The target is a bacterial protein containing an SCP2 domain. Its site combines helix surfaces with exposed strands and a loop, and the binder is a nanobody.

Target sequence: MKANTEDYLRELKLLAHHLQEEHGQALRELKSPILLTVELPNGQMEHFLISQEGINHTPKPLQVEDRIVLNYKDLIRVIEKPSRLLRYILEGRVKIYGNYKRVLSAIEKVF

Starting nanobody: QWQLVESGGGLVQAGGSLRLSCTASGFTVSSNDMGWYRQTAGNEREWVAFILTNGLILYADSVKGRFTISRDNAKNTVYLQMNSLKPEDTAVYYCATLGLNPQLGGEVSLYWGQGTPVTVSS

A model of the two together, with the target as the first chain:
């Protein structure tokens, strides 16, 4: 009864589509892309590029200066309440690369 | 070369208060996000409080309402006022700042001082 990678990825893609519909203006205001890497419950990594063009799955990690890495469960909690992201960084639950203040501000608006 | 030096730790009875100080050199506390972590024997360091350059302050749930973080830019110092202390607050307290770690590909990492021990007796 355990969900596989395809089930989690389908849920993430639906969530990305919802965020694009709800927060499209915030996405169009981004000055540079952010790479989101999600560790699925089975340990596999999936990547999404957050950019002016949307939140799009990419099969391999791109070279992007600003990056976020977190597990699936924590991602859902951050989407529910984006202010959790800073707390999770301070707690060591989330790895972040580049300009974390820009990333925090962007996530607050996009999620 | 930058440095963080903590002071103010010691032995205090439960219910008491202590004020920790963290003096920075080699960089300014007004331009950097600063905070406090603590570590009990056998455990990982845990976040306690953080103050951002824009003035936003965050506390761990376990200390909210009892601890207050502040800074004095003229003294280049960050403080942690600890009130209503409990035995479970016994730990080594570390001043910390966030920064980029070039050896880890630009990962945002925590940088710490040497720590100041706090013991709260029952």
């Amino acid at each position: 009864m355990k969900a596989n990678t395809e089930d989690y990825l389908r849920e993430l893609k639906l969530l990305a589509h919802h965020l694009q519909e709800e927060h499209g203006q915030a996405l169009r205001e981004l000055k540079s892309p952010i790479l989101l890497t999600v560790e699925l419950p089975n340990g596999q990594m999936e990547h999404f590029l957050i950019s002016q063009e949307g939140i799009n799955h990419t099969p391999k990690p791109l070279q992007v200066e600003d990056r976020i890495v977190l597990n699936y469960k924590d991602l859902i909690r951050v989407i529910e309440k984006p202010s959790r992201l800073l707390r999770y960084i301070l707690e060591g639950r989330v790895k972040i690369y580049g300009n974390y203040k820009r990333v925090l501000s962007a996530i607050e608006k996009v999620f | 070369q930058w440095q963080l030096v903590e002071s103010g730790g010691g032995l205090v009875q439960a219910g008491g208060s202590l004020r920790l100080s963290c003096t920075a050199s080699g960089f300014t506390v007004s331009s950097n996000d600063m905070g406090w972590y603590r570590q009990t024997a056998g455990n990982e360091r845990e976040w306690v409080a953080f103050i951002l350059t824009n003035g936003l302050i965050l506390y761990a749930d376990s200390v909210k309402g009892r601890f207050t973080i502040s800074r004095d830019n003229a003294k280049n110092t960050v403080y942690l006022q600890m009130n209503s202390l409990k035995p479970e607050d016994t730990a080594v307290y570390y001043c910390a700042t966030l920064g980029l770690n070039p050896q880890l590909g630009g990962e945002v990492s925590l940088y710490w001082g040497q720590g100041t021990p706090v013991t709260v007796s029952s």

All structures and binding effects here come from a computed assessment of the interface, not from measurement. Residues are numbered sequentially along each chain, not by an antibody convention.

The target's helices present Leu86, Arg87, Leu90, Tyr100 and Lys101, its strands carry Arg67, Lys95, Ile96 and Tyr97, and Gly98 lies in the loop. The nanobody meets the helices mainly with its framework and its binding loops CDR1 and CDR2, while CDR3 runs along the target from Lys95 to Tyr100. Each variant is made from and compared with the reference, the best design so far, which is initially the starting nanobody.

What does F50V do in CDR2? It brings a large predicted loss. The binder's Phe50 rests against the target's Leu90, and with valine the model finds no reliable binding arrangement. The much shorter side chain probably cannot reach across to the helix as the aromatic ring does.

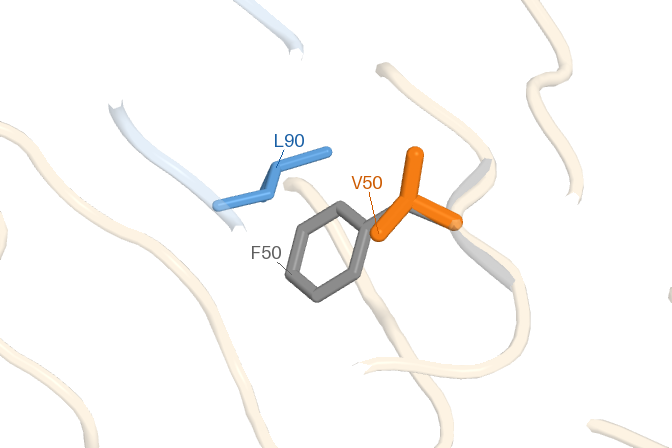
F50V laid onto the reference pose, with the old side chain gray, the new one orange and the target's Leu90 blue. Throughout, dashed lines are the polar contacts of just the one model drawn; some don't hold up in repeat predictions, and the text doesn't count them.

How does D33L fare in CDR1? The predicted loss is large. The binder's Asp33 forms a hydrogen bond with the target's Tyr100 and a salt bridge with its Lys101. Leucine is similar in size but can make neither interaction, which may be why the variant cannot be placed with confidence.

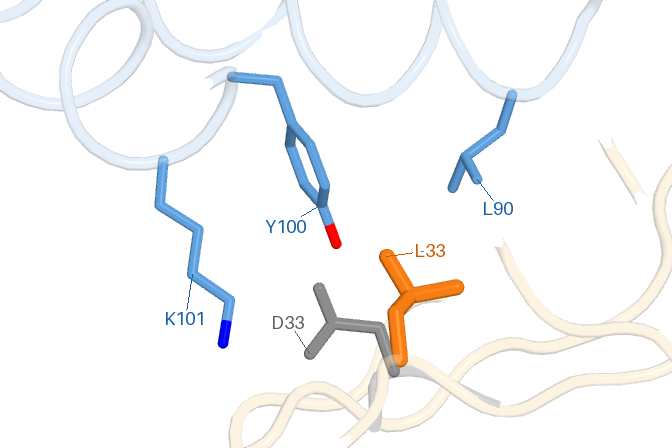
D33L laid onto the reference pose, with the target's Leu90, Tyr100 and Lys101.

What follows from V108I in CDR3? This mutation gives a predicted loss. The binder's Val108 shares a backbone hydrogen bond with the target's Ile96 and nestles against Ile96 and Tyr100. Isoleucine adds just one carbon, yet the modelled complex becomes uncertain, suggesting that the fit here is sensitive to size.

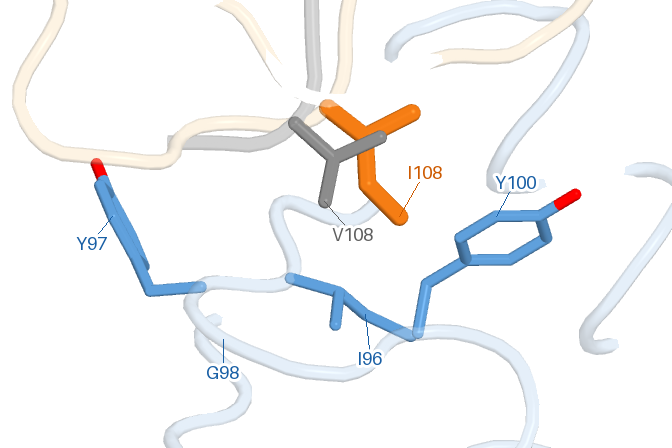
V108I beside the target's Ile96, Tyr97, Gly98 and Tyr100.

What happens when D33F puts an aromatic ring in CDR1? A large loss is predicted. Phenylalanine could in principle stack with the target's Tyr100, but no dependable pose emerges. The added surface apparently cannot make up for aspartate's hydrogen bond and its attraction to the target's Lys101.

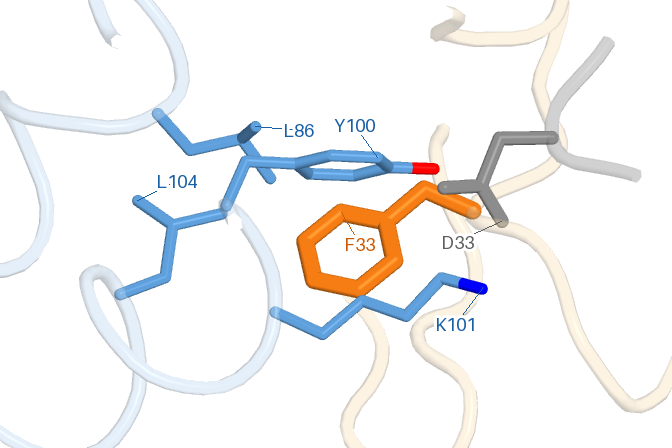
D33F with the target's Leu86, Tyr100, Lys101 and Leu104.

How does CDR2 respond to L58F? The result is a predicted loss. The binder's Leu58 lies against the target's Leu86, whereas the variant has no trustworthy pose from which to read contacts. Both side chains are hydrophobic, so the bulk or flat shape of the ring is a plausible cause.

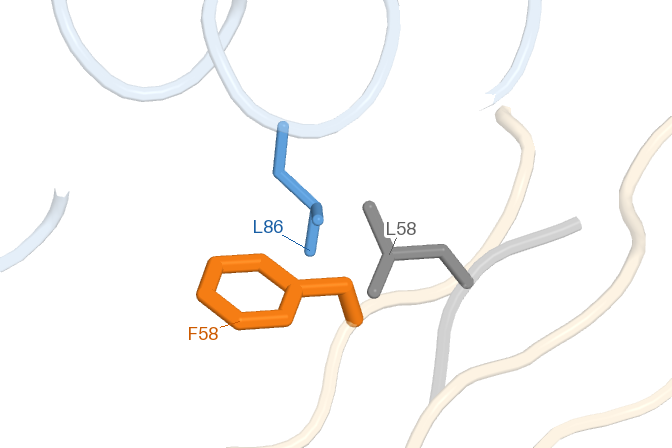
L58F near the target's Leu86.

What is the effect of V108Y? It produces a large predicted loss, and the model no longer settles on a binding arrangement. Tyrosine is far bigger than the valine that sits against the target's Ile96 and Tyr100. Making room for it could pull apart the backbones that pair at this spot.

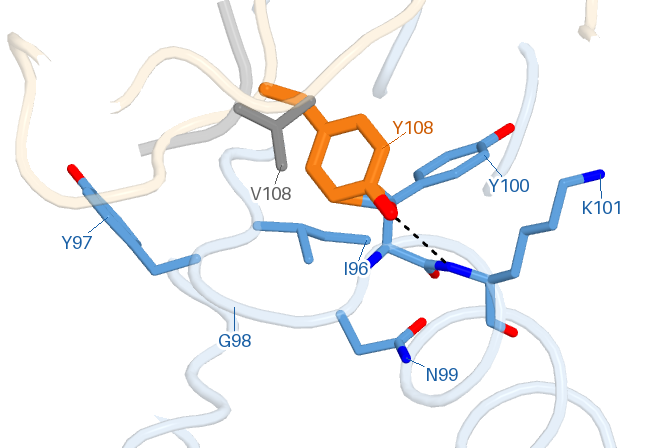
V108Y with the target's Ile96, Tyr97, Gly98, Asn99, Tyr100 and Lys101.

What does L100Q do in CDR3? Predicted binding is about the same, so the reference stays. The binder's Leu100 touches the target's Gly98, and glutamine keeps that contact while adding a hydrogen bond to the Gly98 backbone. A polar group gives up bonds to water when it binds, which may cancel the benefit of the new interaction.

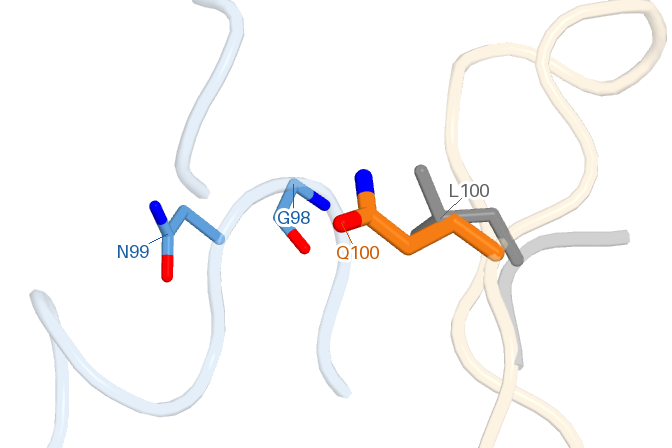
L100Q beside the target's Gly98 and Asn99.

How does G106N, also in CDR3, compare? It gives a predicted gain and becomes the reference. Like glycine, the binder's Asn106 bonds backbone to backbone with the target's Gly98, while the neighboring Glu107 loses its contact with the target's Lys95. These contacts do not explain the gain. One possibility is that replacing a flexible glycine helps the loop hold its bound shape.

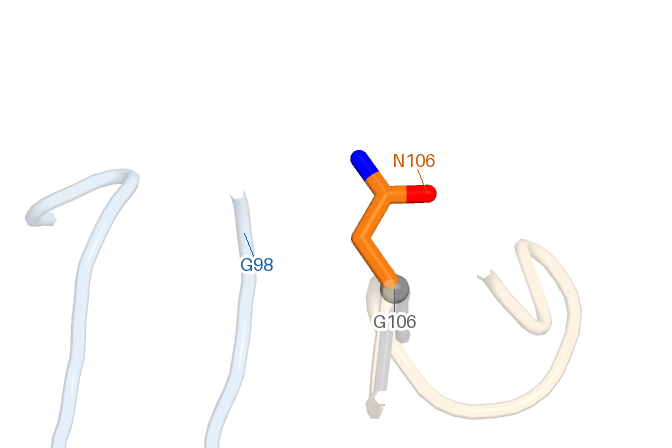
G106N next to the target's Gly98.

With G106N carried forward, what comes of D33I? The model predicts a large loss and cannot position the binder reliably. Like leucine and phenylalanine, isoleucine offers no polar partner to the target's Tyr100 or Lys101. The same outcome from such different shapes points to the missing carboxylate as the likely cause.

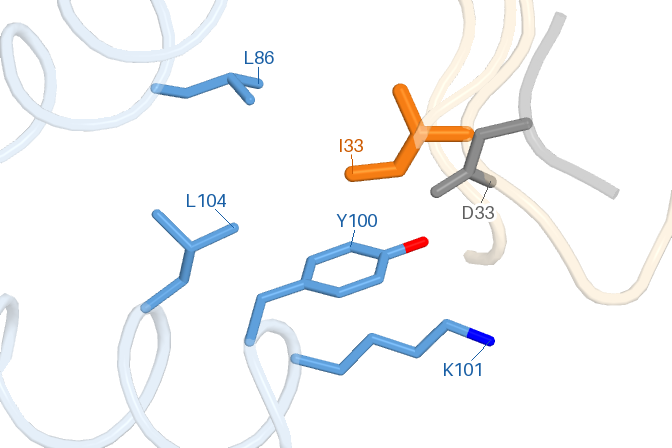
D33I with the target's Leu86, Tyr100, Lys101 and Leu104.

What if L58E brings a charge into CDR2? Predicted binding is essentially unchanged, and the mutation is not kept. The binder's Glu58 only grazes the target's Leu86, but its framework Asp61 regains a salt bridge with the target's Arg87 that the starting design also has. These changes may offset each other, or the leucine contact may simply contribute little.

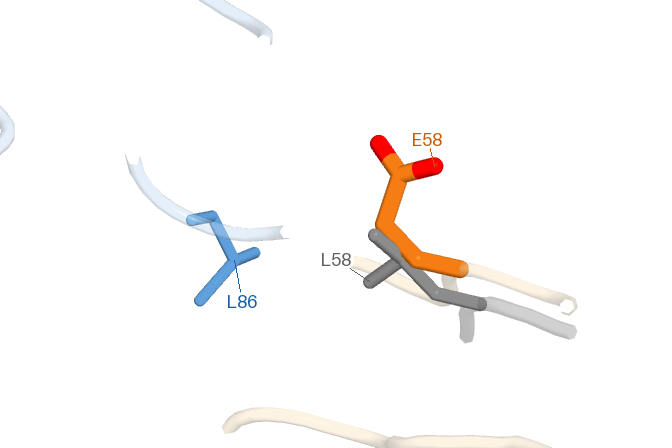
L58E near the target's Leu86.

Where does V108M leave the design? It leaves it with a predicted loss. Methionine preserves the backbone bond and the packing against the target's Ile96 and Tyr100, and also reaches its Ile89. The salt bridge from binder Asp61 to target Arg87 appears too. The added contacts do not account for the outcome, though a long, flexible side chain may be costly to fit where valine suffices.

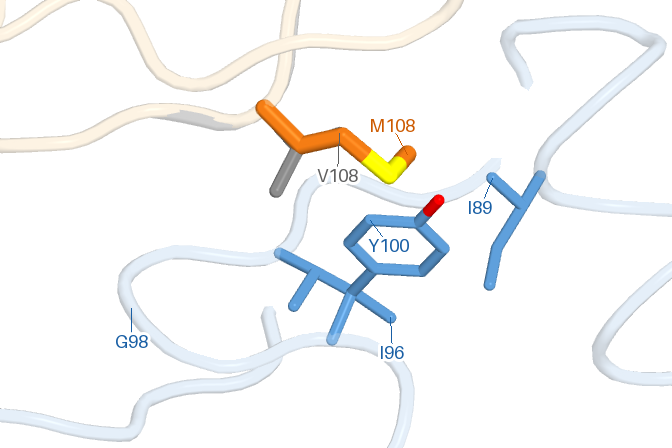
V108M among the target's Ile89, Ile96, Gly98 and Tyr100.

How does the polar substitution F50Q turn out? A large predicted loss follows, with no convincing model of the complex. Glutamine puts an amide where a ring covers the target's Leu90. That nonpolar side chain offers no hydrogen bonds, so it is probably a poor partner for the amide.

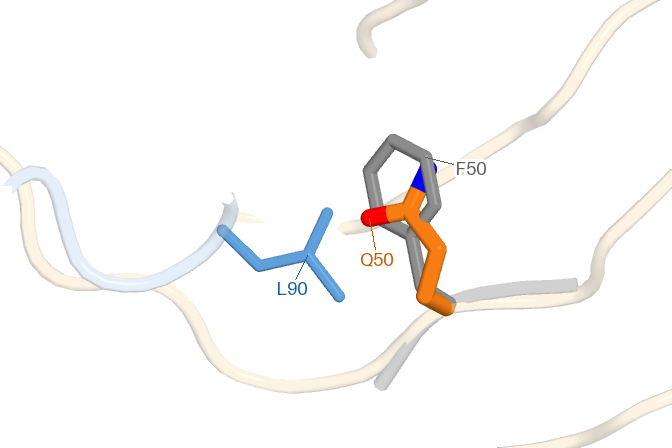
F50Q with the target's Leu90.

What does E107D change in CDR3? It causes a large predicted loss. The binder's Glu107 leans on the target's Tyr97, and with aspartate the pose becomes unreliable. The charge is the same but the side chain is one carbon shorter, suggesting that reach toward the tyrosine ring matters.

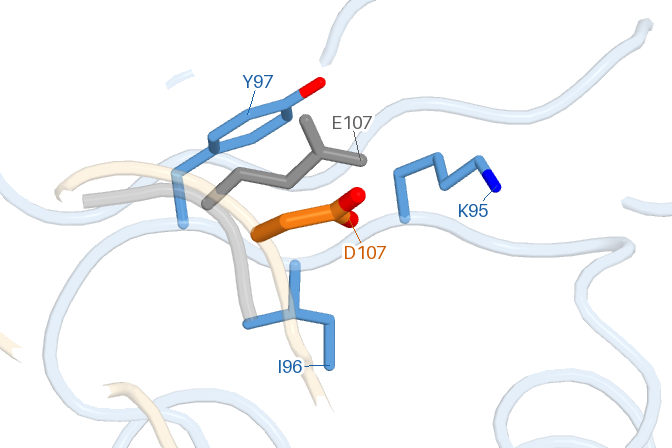
E107D alongside the target's Lys95, Ile96 and Tyr97.

How does L100Q behave now that the reference contains G106N? This time it gives a predicted loss. Glutamine again forms a hydrogen bond to the backbone of the target's Gly98, but no longer keeps leucine's packing there. That difference may explain the result, and it illustrates how a mutation's effect can depend on the rest of its loop.

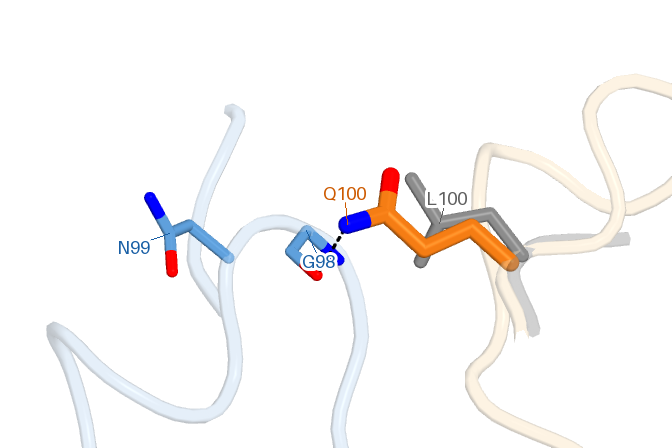
L100Q in the G106N background, with the target's Gly98 and Asn99.

What about the larger ring of F50W? The outcome is a predicted loss, though a smaller one than with valine or glutamine. Tryptophan rests on the target's Leu90 just as phenylalanine does, so the contacts alone give no explanation. An aromatic face seems useful here, with phenylalanine perhaps the closer fit.

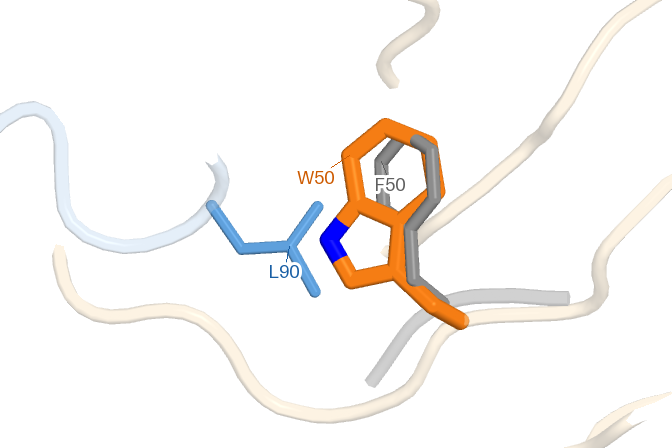
F50W against the target's Leu90.

How does CDR3 take G105P? The variant shows a large predicted loss. The binder's Gly105 only brushes the target's Arg67 and Tyr97, and proline makes no lasting contact, although binder Val108 now touches Tyr97. Such small shifts hardly explain the result. Proline restricts the backbone and removes its amide hydrogen, so it may prevent a loop shape that glycine allows.

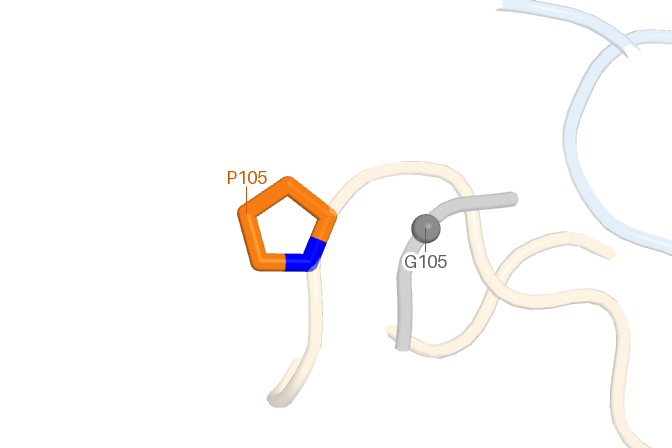
G105P, with the reference binder laid onto the variant's pose.

What happens when E107L removes a charge from CDR3? A large gain is predicted, and this variant becomes the reference. Where glutamate contacts only the target's Tyr97, leucine lies against both Tyr97 and Lys95, and the binder's Asp61 again pairs with the target's Arg87. A tyrosine ring and the hydrocarbon stem of a lysine can form a nonpolar patch, which probably suits leucine better than either acidic residue.

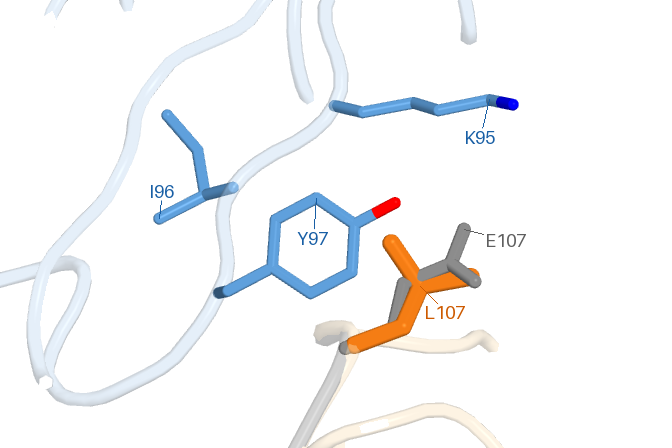
E107L alongside the target's Lys95, Ile96 and Tyr97.

On the G106N+E107L reference, what does D33A do? It leads to a large predicted loss. Alanine scarcely reaches the target's Tyr100 and cannot pair with its Lys101, which also loses a hydrogen bond from the binder's Thr53. New packing of binder Leu52 on target Leu86, and of binder Leu58 on target Arg87, does not compensate. Since a small replacement fares as poorly as bulky ones, lost polar interactions are a likelier cause than crowding.

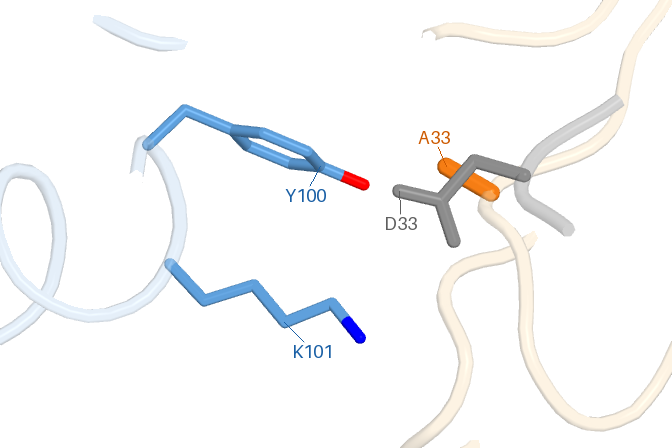
D33A with the target's Tyr100 and Lys101.

The best design overall is G106N+E107L, with a large predicted gain over the start and a confidently modelled interface.

Final nanobody: QWQLVESGGGLVQAGGSLRLSCTASGFTVSSNDMGWYRQTAGNEREWVAFILTNGLILYADSVKGRFTISRDNAKNTVYLQMNSLKPEDTAVYYCATLGLNPQLGNLVSLYWGQGTPVTVSS

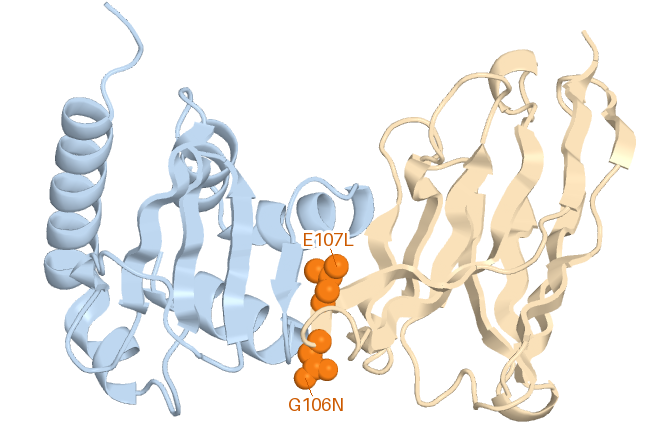
The whole final complex, with the target pale blue, the binder pale orange and the side chains changed by G106N+E107L as orange spheres.

Against the target's helices, the predictions favor matched charges beside well-fitted hydrophobic side chains. The binder's Asp33 serves the target's Tyr100 and Lys101, and phenylalanine is the best residue tried at binder position 50 for covering the target's Leu90. Binder position 58 accepts leucine or glutamate more readily than phenylalanine. The binder's Tyr37, Trp47, Thr53 and Asp61 also contact these helices, though no variant tests them.

Along the target's strand and loop, the predictions favor a CDR3 that pairs its backbone with the target's Ile96 and Gly98. On the binder, that goes with compact valine at 108, nonpolar leucine at 107 and 100, asparagine at 106 and glycine at 105. The changes to avoid are nonpolar replacements at 33, small or polar residues at 50, extra bulk at 108, aspartate at 107 and proline at 105. An added contact or hydrogen bond is not enough by itself to improve predicted binding.